A helical minibinder against bacterial TsaE

The binder covers a patch of TsaE, a tRNA threonylcarbamoyladenosine biosynthesis protein, where loops, strands and helices meet. Leucines and aromatic residues lie there among glutamates, a lysine and an arginine. All binding outcomes here are predictions drawn from modeled complexes, and neither they nor the structures have been measured.

Target sequence: MKNRGWVKFTKSEEETRKIGRAIGKGLLPGDIICLVGELGSGKTTITQGIAQGLGVRGSVSSATFKLINEYKGRIPVYHFDLFRLDKLSEVEELGYREYFYNQGVTIIEWAEKMRPLWPEKRMEIELKIISENNREIKITNLIGREINVNGNSGNRDIN

Starting binder: MTKEEELEELEEFLSDYREGKQYYLNQLKKNPSGVSAKKAKRIIKVLDRLISNTTEEYKKVAQ

In silico complex, binder last:
Amino acid sequence: MKNRGWVKFTKSEEETRKIGRAIGKGLLPGDIICLVGELGSGKTTITQGIAQGLGVRGSVSSATFKLINEYKGRIPVYHFDLFRLDKLSEVEELGYREYFYNQGVTIIEWAEKMRPLWPEKRMEIELKIISENNREIKITNLIGREINVNGNSGNRDIN
Amino acid sequence: MTKEEELEELEEFLSDYREGKQYYLNQLKKNPSGVSAKKAKRIIKVLDRLISNTTEEYKKVAQ
Repeated sequence: MKNRGWVKFTKSEEETRKIGRAIGKGLLPGDIICLVGELGSGKTTITQGIAQGLGVRGSVSSATFKLINEYKGRIPVYHFDLFRLDKLSEVEELGYREYFYNQGVTIIEWAEKMRPLWPEKRMEIELKIISENNREIKITNLIGREINVNGNSGNRDIN
Repeated sequence: MTKEEELEELEEFLSDYREGKQYYLNQLKKNPSGVSAKKAKRIIKVLDRLISNTTEEYKKVAQ
């Protein structure tokens, strides 16, 4: 059993991105990352880090207008942004199952919009704004194997 | 948020959704069948619904 919880604090976008990079280095095909947090909490920033850790070389930007961005790292990376969706039926219509059960990693911004559909094996990352440049990042790893979540910032192991 | 600021935000959403739709329409022109086309059609359908809903919200705010 390799499920673990962490609470981390960051003082800049780069620190948040570093946590994402550590996570991305450990991801395998089929892994699903659920991002939760208010507007401006750093969901796209940590997504950039995760994509970098997966070896994505190009620009990683908001998926808000395309709803799903696809990137190429060492494996495919599927980036969902559900901000604009208000109904579960809209998430179903996107055909999310095709991405979840594919050879890539899925990273979902505003994942609470599809909470009833969250897979059993997932990583949950909740970002909270503490102050202008400070964030609290709560990570719950339910993937079932160890994943390094260390950046060079304050560490607190909930276990 | 003022009424004018709210309308401007909704216009930005509409512009974004139409840009996203155009992206997928272009993908369909290049690859009109297969798995890629099926994905694009699903996403366009969702974007059309978002455009419709946002247009209605714009009308409500503009009253």

The binder's first helix lies against target Phe65, Lys66 and Arg84, with binder Tyr24 hydrogen bonding to the backbone of Lys66 and Ile68. Its second helix covers target Leu67, Leu85 and Leu94 and reaches Glu93 and Glu98. Every replacement is in the binder, and each variant is made from and compared with the baseline, the best design so far.

In p.Lys39Ile + p.Leu50Gln, the original lysine rests against target Glu98 and Tyr99, and the leucine against Leu67, Arg84 and Leu85. The variant ranks far worse. No reliable complex emerges; losing a charge beside glutamate or placing an amide among leucines could each be responsible.

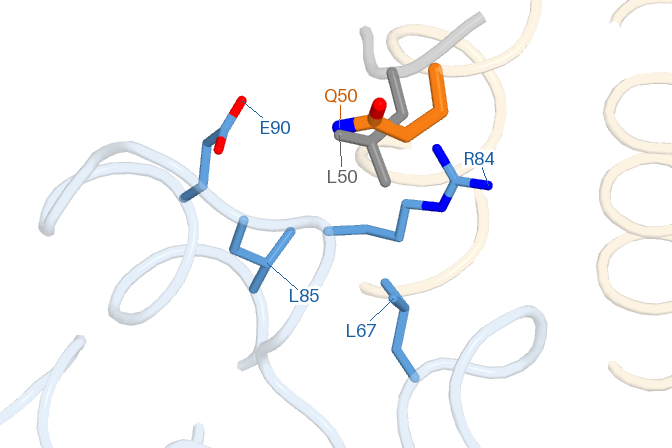
p.Leu50Gln near target Leu67, Arg84 and Leu85, with the old side chain gray, the new one orange and target residues blue. The close-ups each come from a single predicted structure, whose polar contacts are dashed; some don't hold up in repeat predictions, and the text doesn't count them.

The replacement p.Val46Ile enlarges a side chain touching target Leu67, Glu93 and Leu94. The predicted effect is neutral. Isoleucine keeps the same partners, suggesting that an extra carbon fits but adds little. The baseline keeps valine.

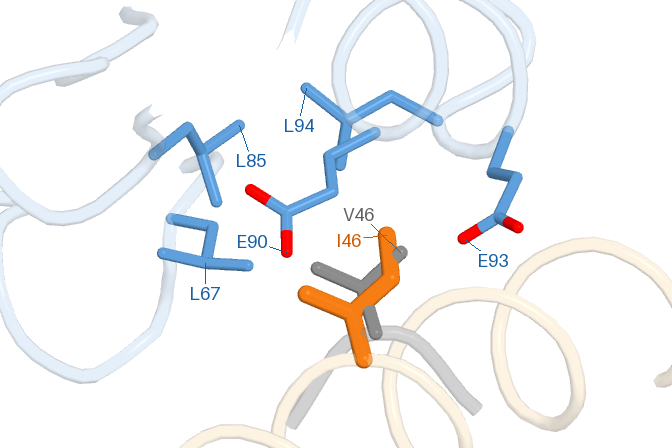
p.Val46Ile beside target Leu67, Glu93 and Leu94.

With p.Asp16Phe + p.Arg49Gln, an aspartate against target Phe65 and an arginine salt-bridged to Glu93 both change. This pair ranks worse, and its placement is uncertain. Glutamine cannot form the ion pair, and phenylalanine may crowd the first helix against the target.

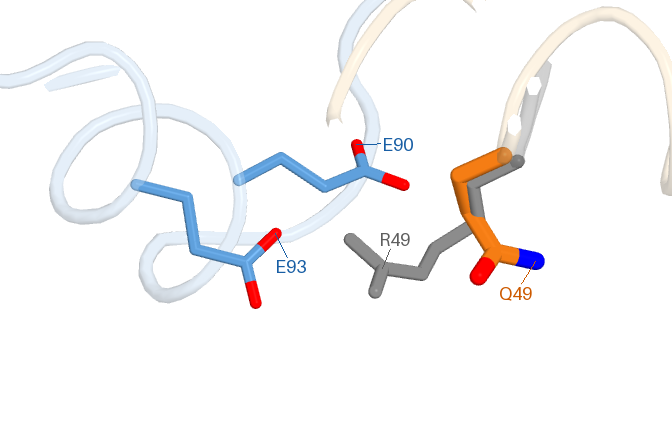
p.Arg49Gln near target Glu90 and Glu93.

On its own, p.Lys39Arg alters the lysine lying against target Glu98 and Tyr99. It ranks better and becomes the baseline. Arginine forms salt bridges with both Glu70 and Glu98 while still touching Tyr99. Its longer reach and broad guanidinium group probably let it span the two carboxylates.

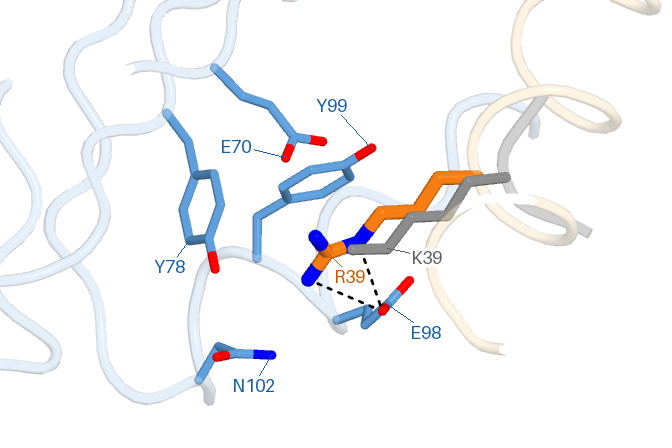
p.Lys39Arg among target Glu70, Glu98 and Tyr99.

The variant p.Tyr17Lys + p.Arg49Leu replaces a ring against target Arg84 and the arginine paired with Glu93. The predicted effect is negative. Lys17 still touches Arg84 and hydrogen bonds to the Thr64 backbone, while Leu49 finds no stable partner and binder Lys45 takes up Glu93. Like charges beside Arg84, or the loss at position 49, may outweigh these new bonds.

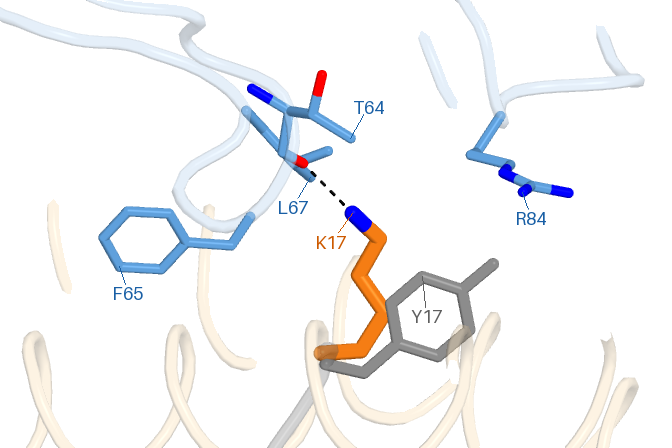
p.Tyr17Lys near target Thr64, Phe65 and Arg84.

In p.Glu19Arg + p.Arg42Ala, the glutamate has no persistent contact in this baseline, whereas the arginine bonds to the target's Leu94 backbone, touches Gly95 and pairs with Glu98. The variant ranks worse. Arg19 also lacks a lasting partner and Ala42 only grazes Glu93 and Leu94, so the missing arginine interactions are the likelier cause.

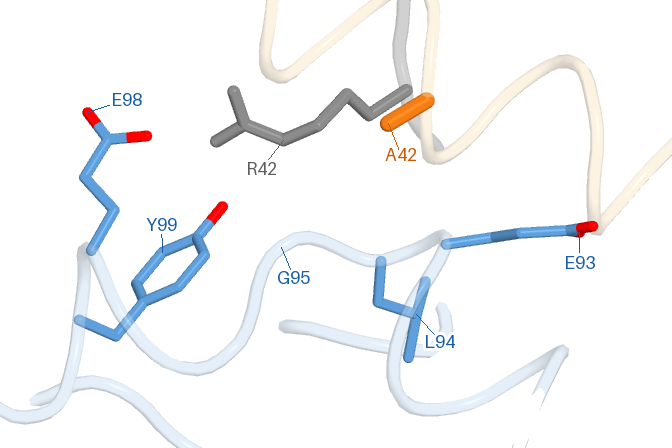
p.Arg42Ala near target Leu94, Gly95 and Glu98.

The pair p.Phe13Gln + p.Arg39Lys changes a ring against target Arg84 and the arginine bridging Glu70 and Glu98. Its predicted effect is negative. Gln13 keeps its contact and adds a hydrogen bond to Arg84, but Lys39 retains only Tyr99. This fits the earlier advantage of arginine, although glutamine's share is unresolved.

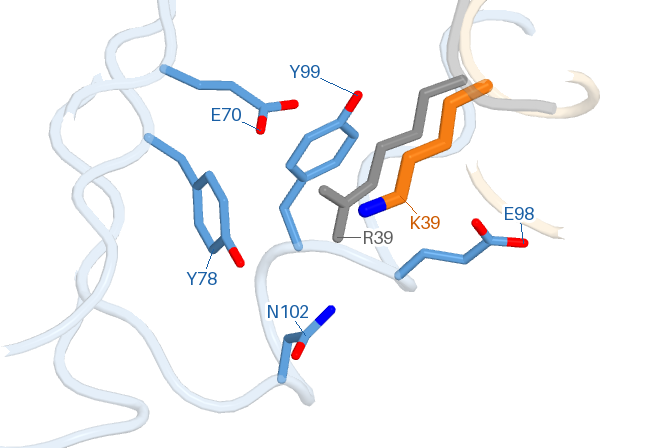
p.Arg39Lys among target Glu70, Glu98 and Tyr99.

In p.Tyr23Phe + p.Arg49Lys, the tyrosine lies against target Lys66 and the arginine pairs with Glu93. The variant ranks better, and both replacements enter the baseline. Phe23 keeps the Lys66 contact, while Lys49 preserves the salt bridge and also lies against Glu93. That closer fit may help, though neither change is tested alone.

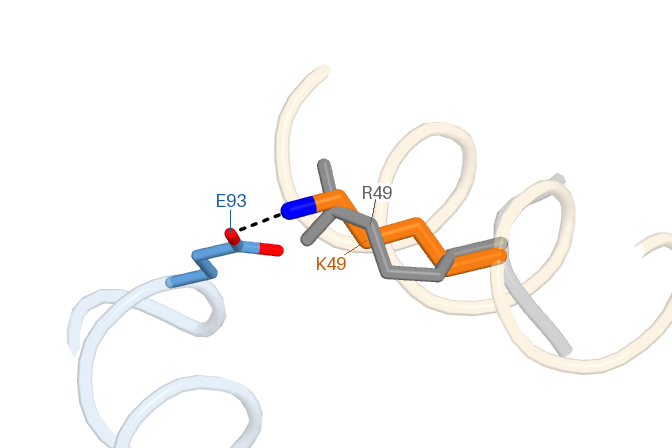
p.Arg49Lys beside target Glu93.

The variant p.Phe13Trp + p.Val46Thr alters the ring on target Arg84 and the valine against Leu67, Glu93 and Leu94. The predicted effect is strongly negative. Trp13 still meets Arg84 and Thr46 keeps both leucines, but positions 46 and 49 no longer nestle against Glu93. These modest shifts hardly explain so large a drop; burying threonine's hydroxyl among leucines may contribute.

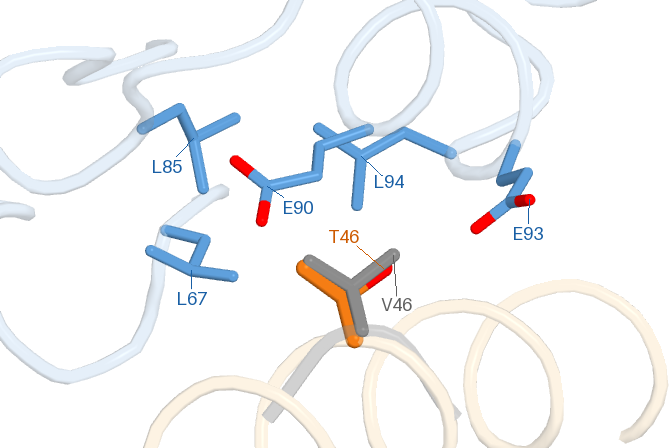
p.Val46Thr beside target Leu67, Glu93 and Leu94.

With p.Phe13Glu + p.Arg42Tyr, the changes fall on the ring against target Arg84 and the arginine engaging Leu94, Gly95 and Glu98. This variant ranks far worse. Its binding geometry is unresolved, but tyrosine cannot replace the salt bridge, and glutamate gives up an aromatic surface.

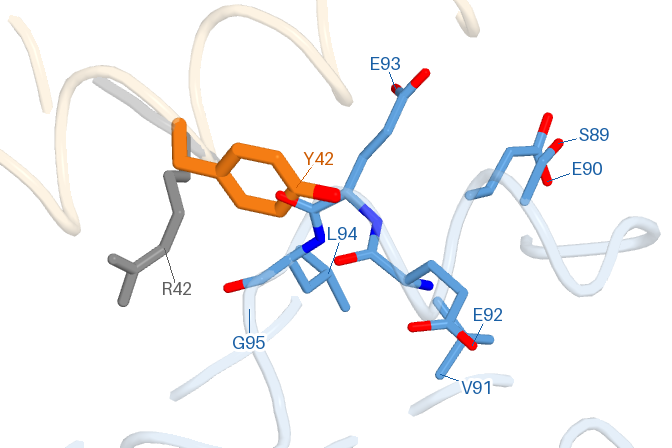
p.Arg42Tyr, overlaid on the earlier design's pose, near target Glu93, Leu94 and Gly95.

In p.Gly20Phe + p.Val46Arg, the glycine merely brushes target Phe65 and Lys66, while the valine meets Leu67, Glu93 and Leu94. The predicted effect is sharply negative, with no dependable arrangement of the chains. Both replacements add bulk where room may be scarce, and arginine brings charge to the leucines.

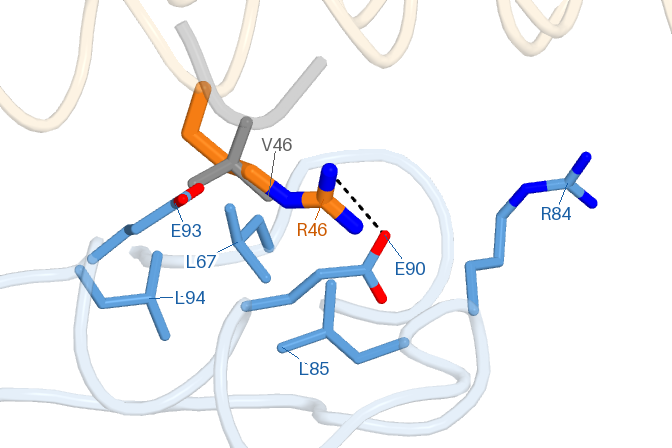
p.Val46Arg near target Leu67, Glu93 and Leu94.

The pair p.Arg39Tyr + p.Val46Leu replaces the bridge between target Glu70 and Glu98 and the same valine between Leu67 and Leu94. It ranks far worse. The model offers no trustworthy contacts. Losing the salt bridges could suffice, so leucine's different branching cannot be judged separately.

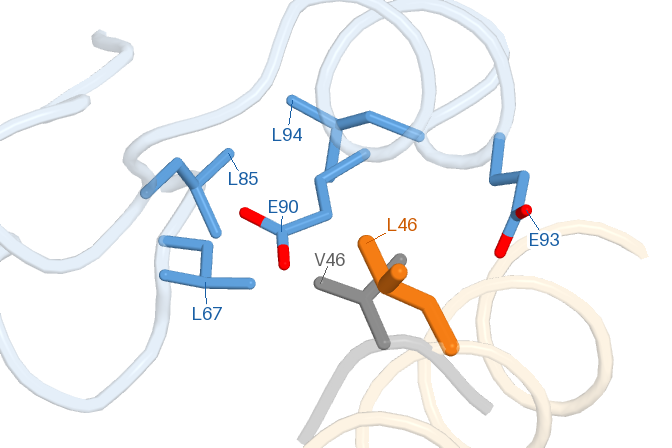
p.Val46Leu beside target Leu67, Glu93 and Leu94.

In p.Phe13Tyr + p.Ile43Glu, the phenylalanine touches target Arg84 and the isoleucine touches Leu67 and Ile68. The predicted effect is large and negative, and the binder finds no convincing position. A carboxylate against two hydrocarbon side chains seems more disruptive than an added ring hydroxyl.

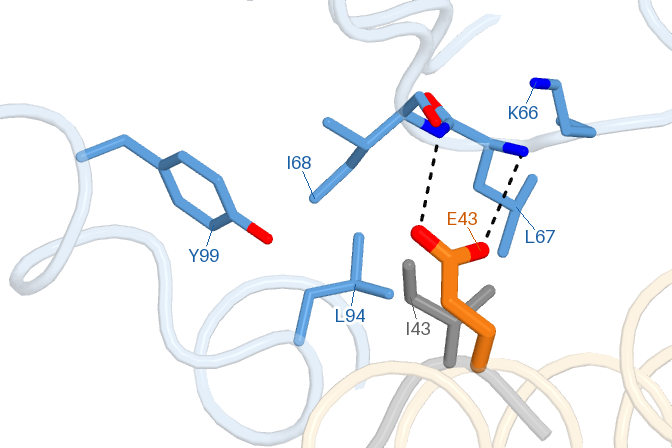
p.Ile43Glu near target Leu67 and Ile68.

The variant p.Arg42Asn + p.Val46Asn changes two residues that share target Leu94, the arginine also pairing with Glu98 and the valine touching Leu67. It ranks far worse and yields no reliable complex. Short amides probably supply neither the charged reach nor the nonpolar surface.

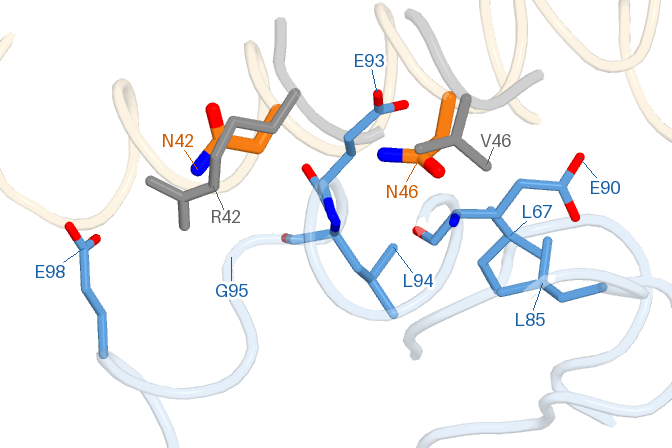
p.Arg42Asn + p.Val46Asn near target Leu67, Leu94 and Glu98.

With p.Glu19Leu + p.Arg39Gln, a glutamate now touching target Phe65 changes along with the arginine bridging Glu70 and Glu98. The predicted effect is strongly negative. Leu19 keeps Phe65, but Gln39 only skims Tyr99, and binder Arg42 loses its bond to the Leu94 backbone. Arg39 may therefore help seat its neighbors too.

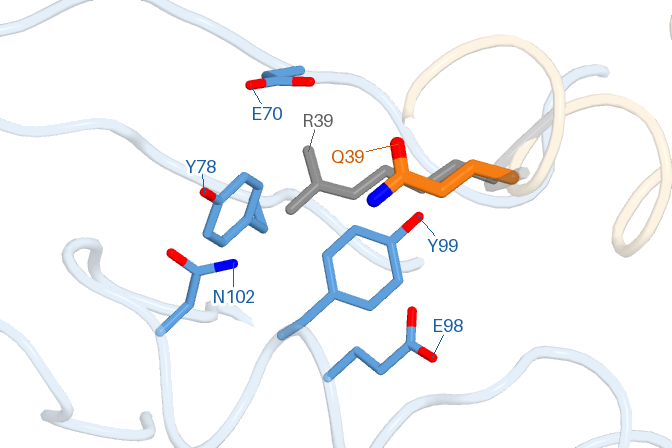
p.Arg39Gln among target Glu70, Glu98 and Tyr99.

In p.Asp16Gly + p.Phe23Tyr, the aspartate touches target Phe65 and now pairs with Arg84, while the phenylalanine lies on Lys66. The variant ranks better and becomes the baseline. Tyr23 keeps Lys66 and Gly16 makes little contact, but binder Phe13 gains Phe65 and Phe83, and binder Thr54 hydrogen bonds to Arg84. Removing a side chain may let the surfaces settle together, although the restored tyrosine could also contribute.

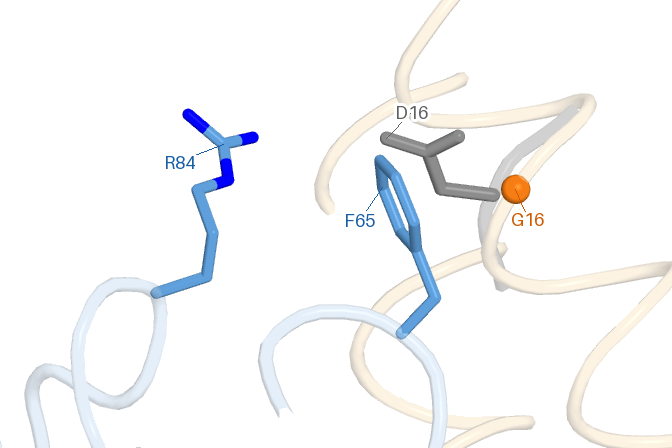
p.Asp16Gly near target Phe65 and Arg84.

The pair p.Arg42Trp + p.Leu50Phe replaces the arginine engaging target Leu94, Gly95 and Glu98 and the leucine against Leu67, Arg84 and Leu85. It ranks far worse. No credible placement results; the rings may crowd the second helix against the target, and tryptophan forfeits the salt bridge.

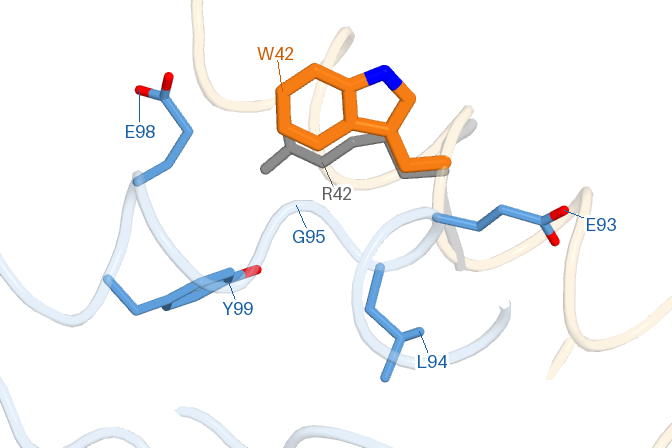
p.Arg42Trp near target Leu94, Gly95 and Glu98.

The best design overall carries p.Asp16Gly + p.Lys39Arg + p.Arg49Lys, with position 23 back at tyrosine. It ranks far better than the start, and its interface is modeled with confidence.

Final binder: MTKEEELEELEEFLSGYREGKQYYLNQLKKNPSGVSAKRAKRIIKVLDKLISNTTEEYKKVAQ

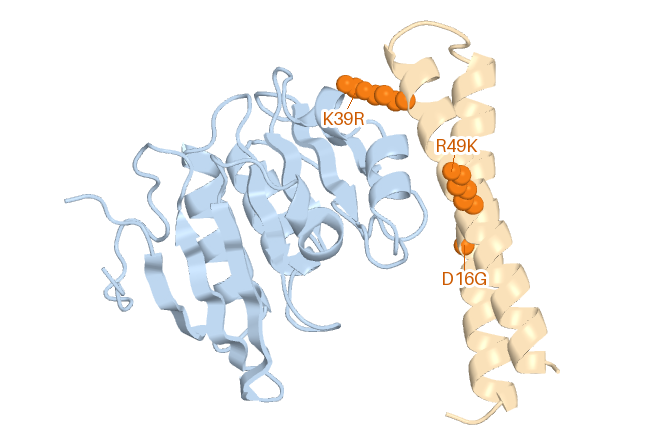
The final complex, with the target pale blue, the binder pale orange and side chains differing from the start as orange spheres.

The predictions favor a binder with a compact nonpolar center and positive charges beside it. Binder Ile43, Val46, Leu47 and Leu50 cover the patch formed by target Leu67, Ile68, Leu85 and Leu94, and position 46 accepts isoleucine about as well as valine. Arginine at 39 spans target Glu70 and Glu98, arginine at 42 engages Glu98 and the Leu94 backbone, and lysine at 49 pairs with Glu93.

On the first helix, the favored design sets Phe13 and Tyr17 against target Phe65 and Arg84, beside a glycine at 16. Position 23 holds either ring tried against Lys66, and the untested Tyr24 bonds to the target backbone. From the second helix, Thr54 and Glu57 also engage Arg84.

The models argue against removing the charges at 39, 42 or 49, putting polar groups at 43, 46 or 50, and adding large rings at 16, 20 or 50. These cautions rest on paired replacements, so the cost of each remains an inference; only the gain from arginine at 39 is isolated.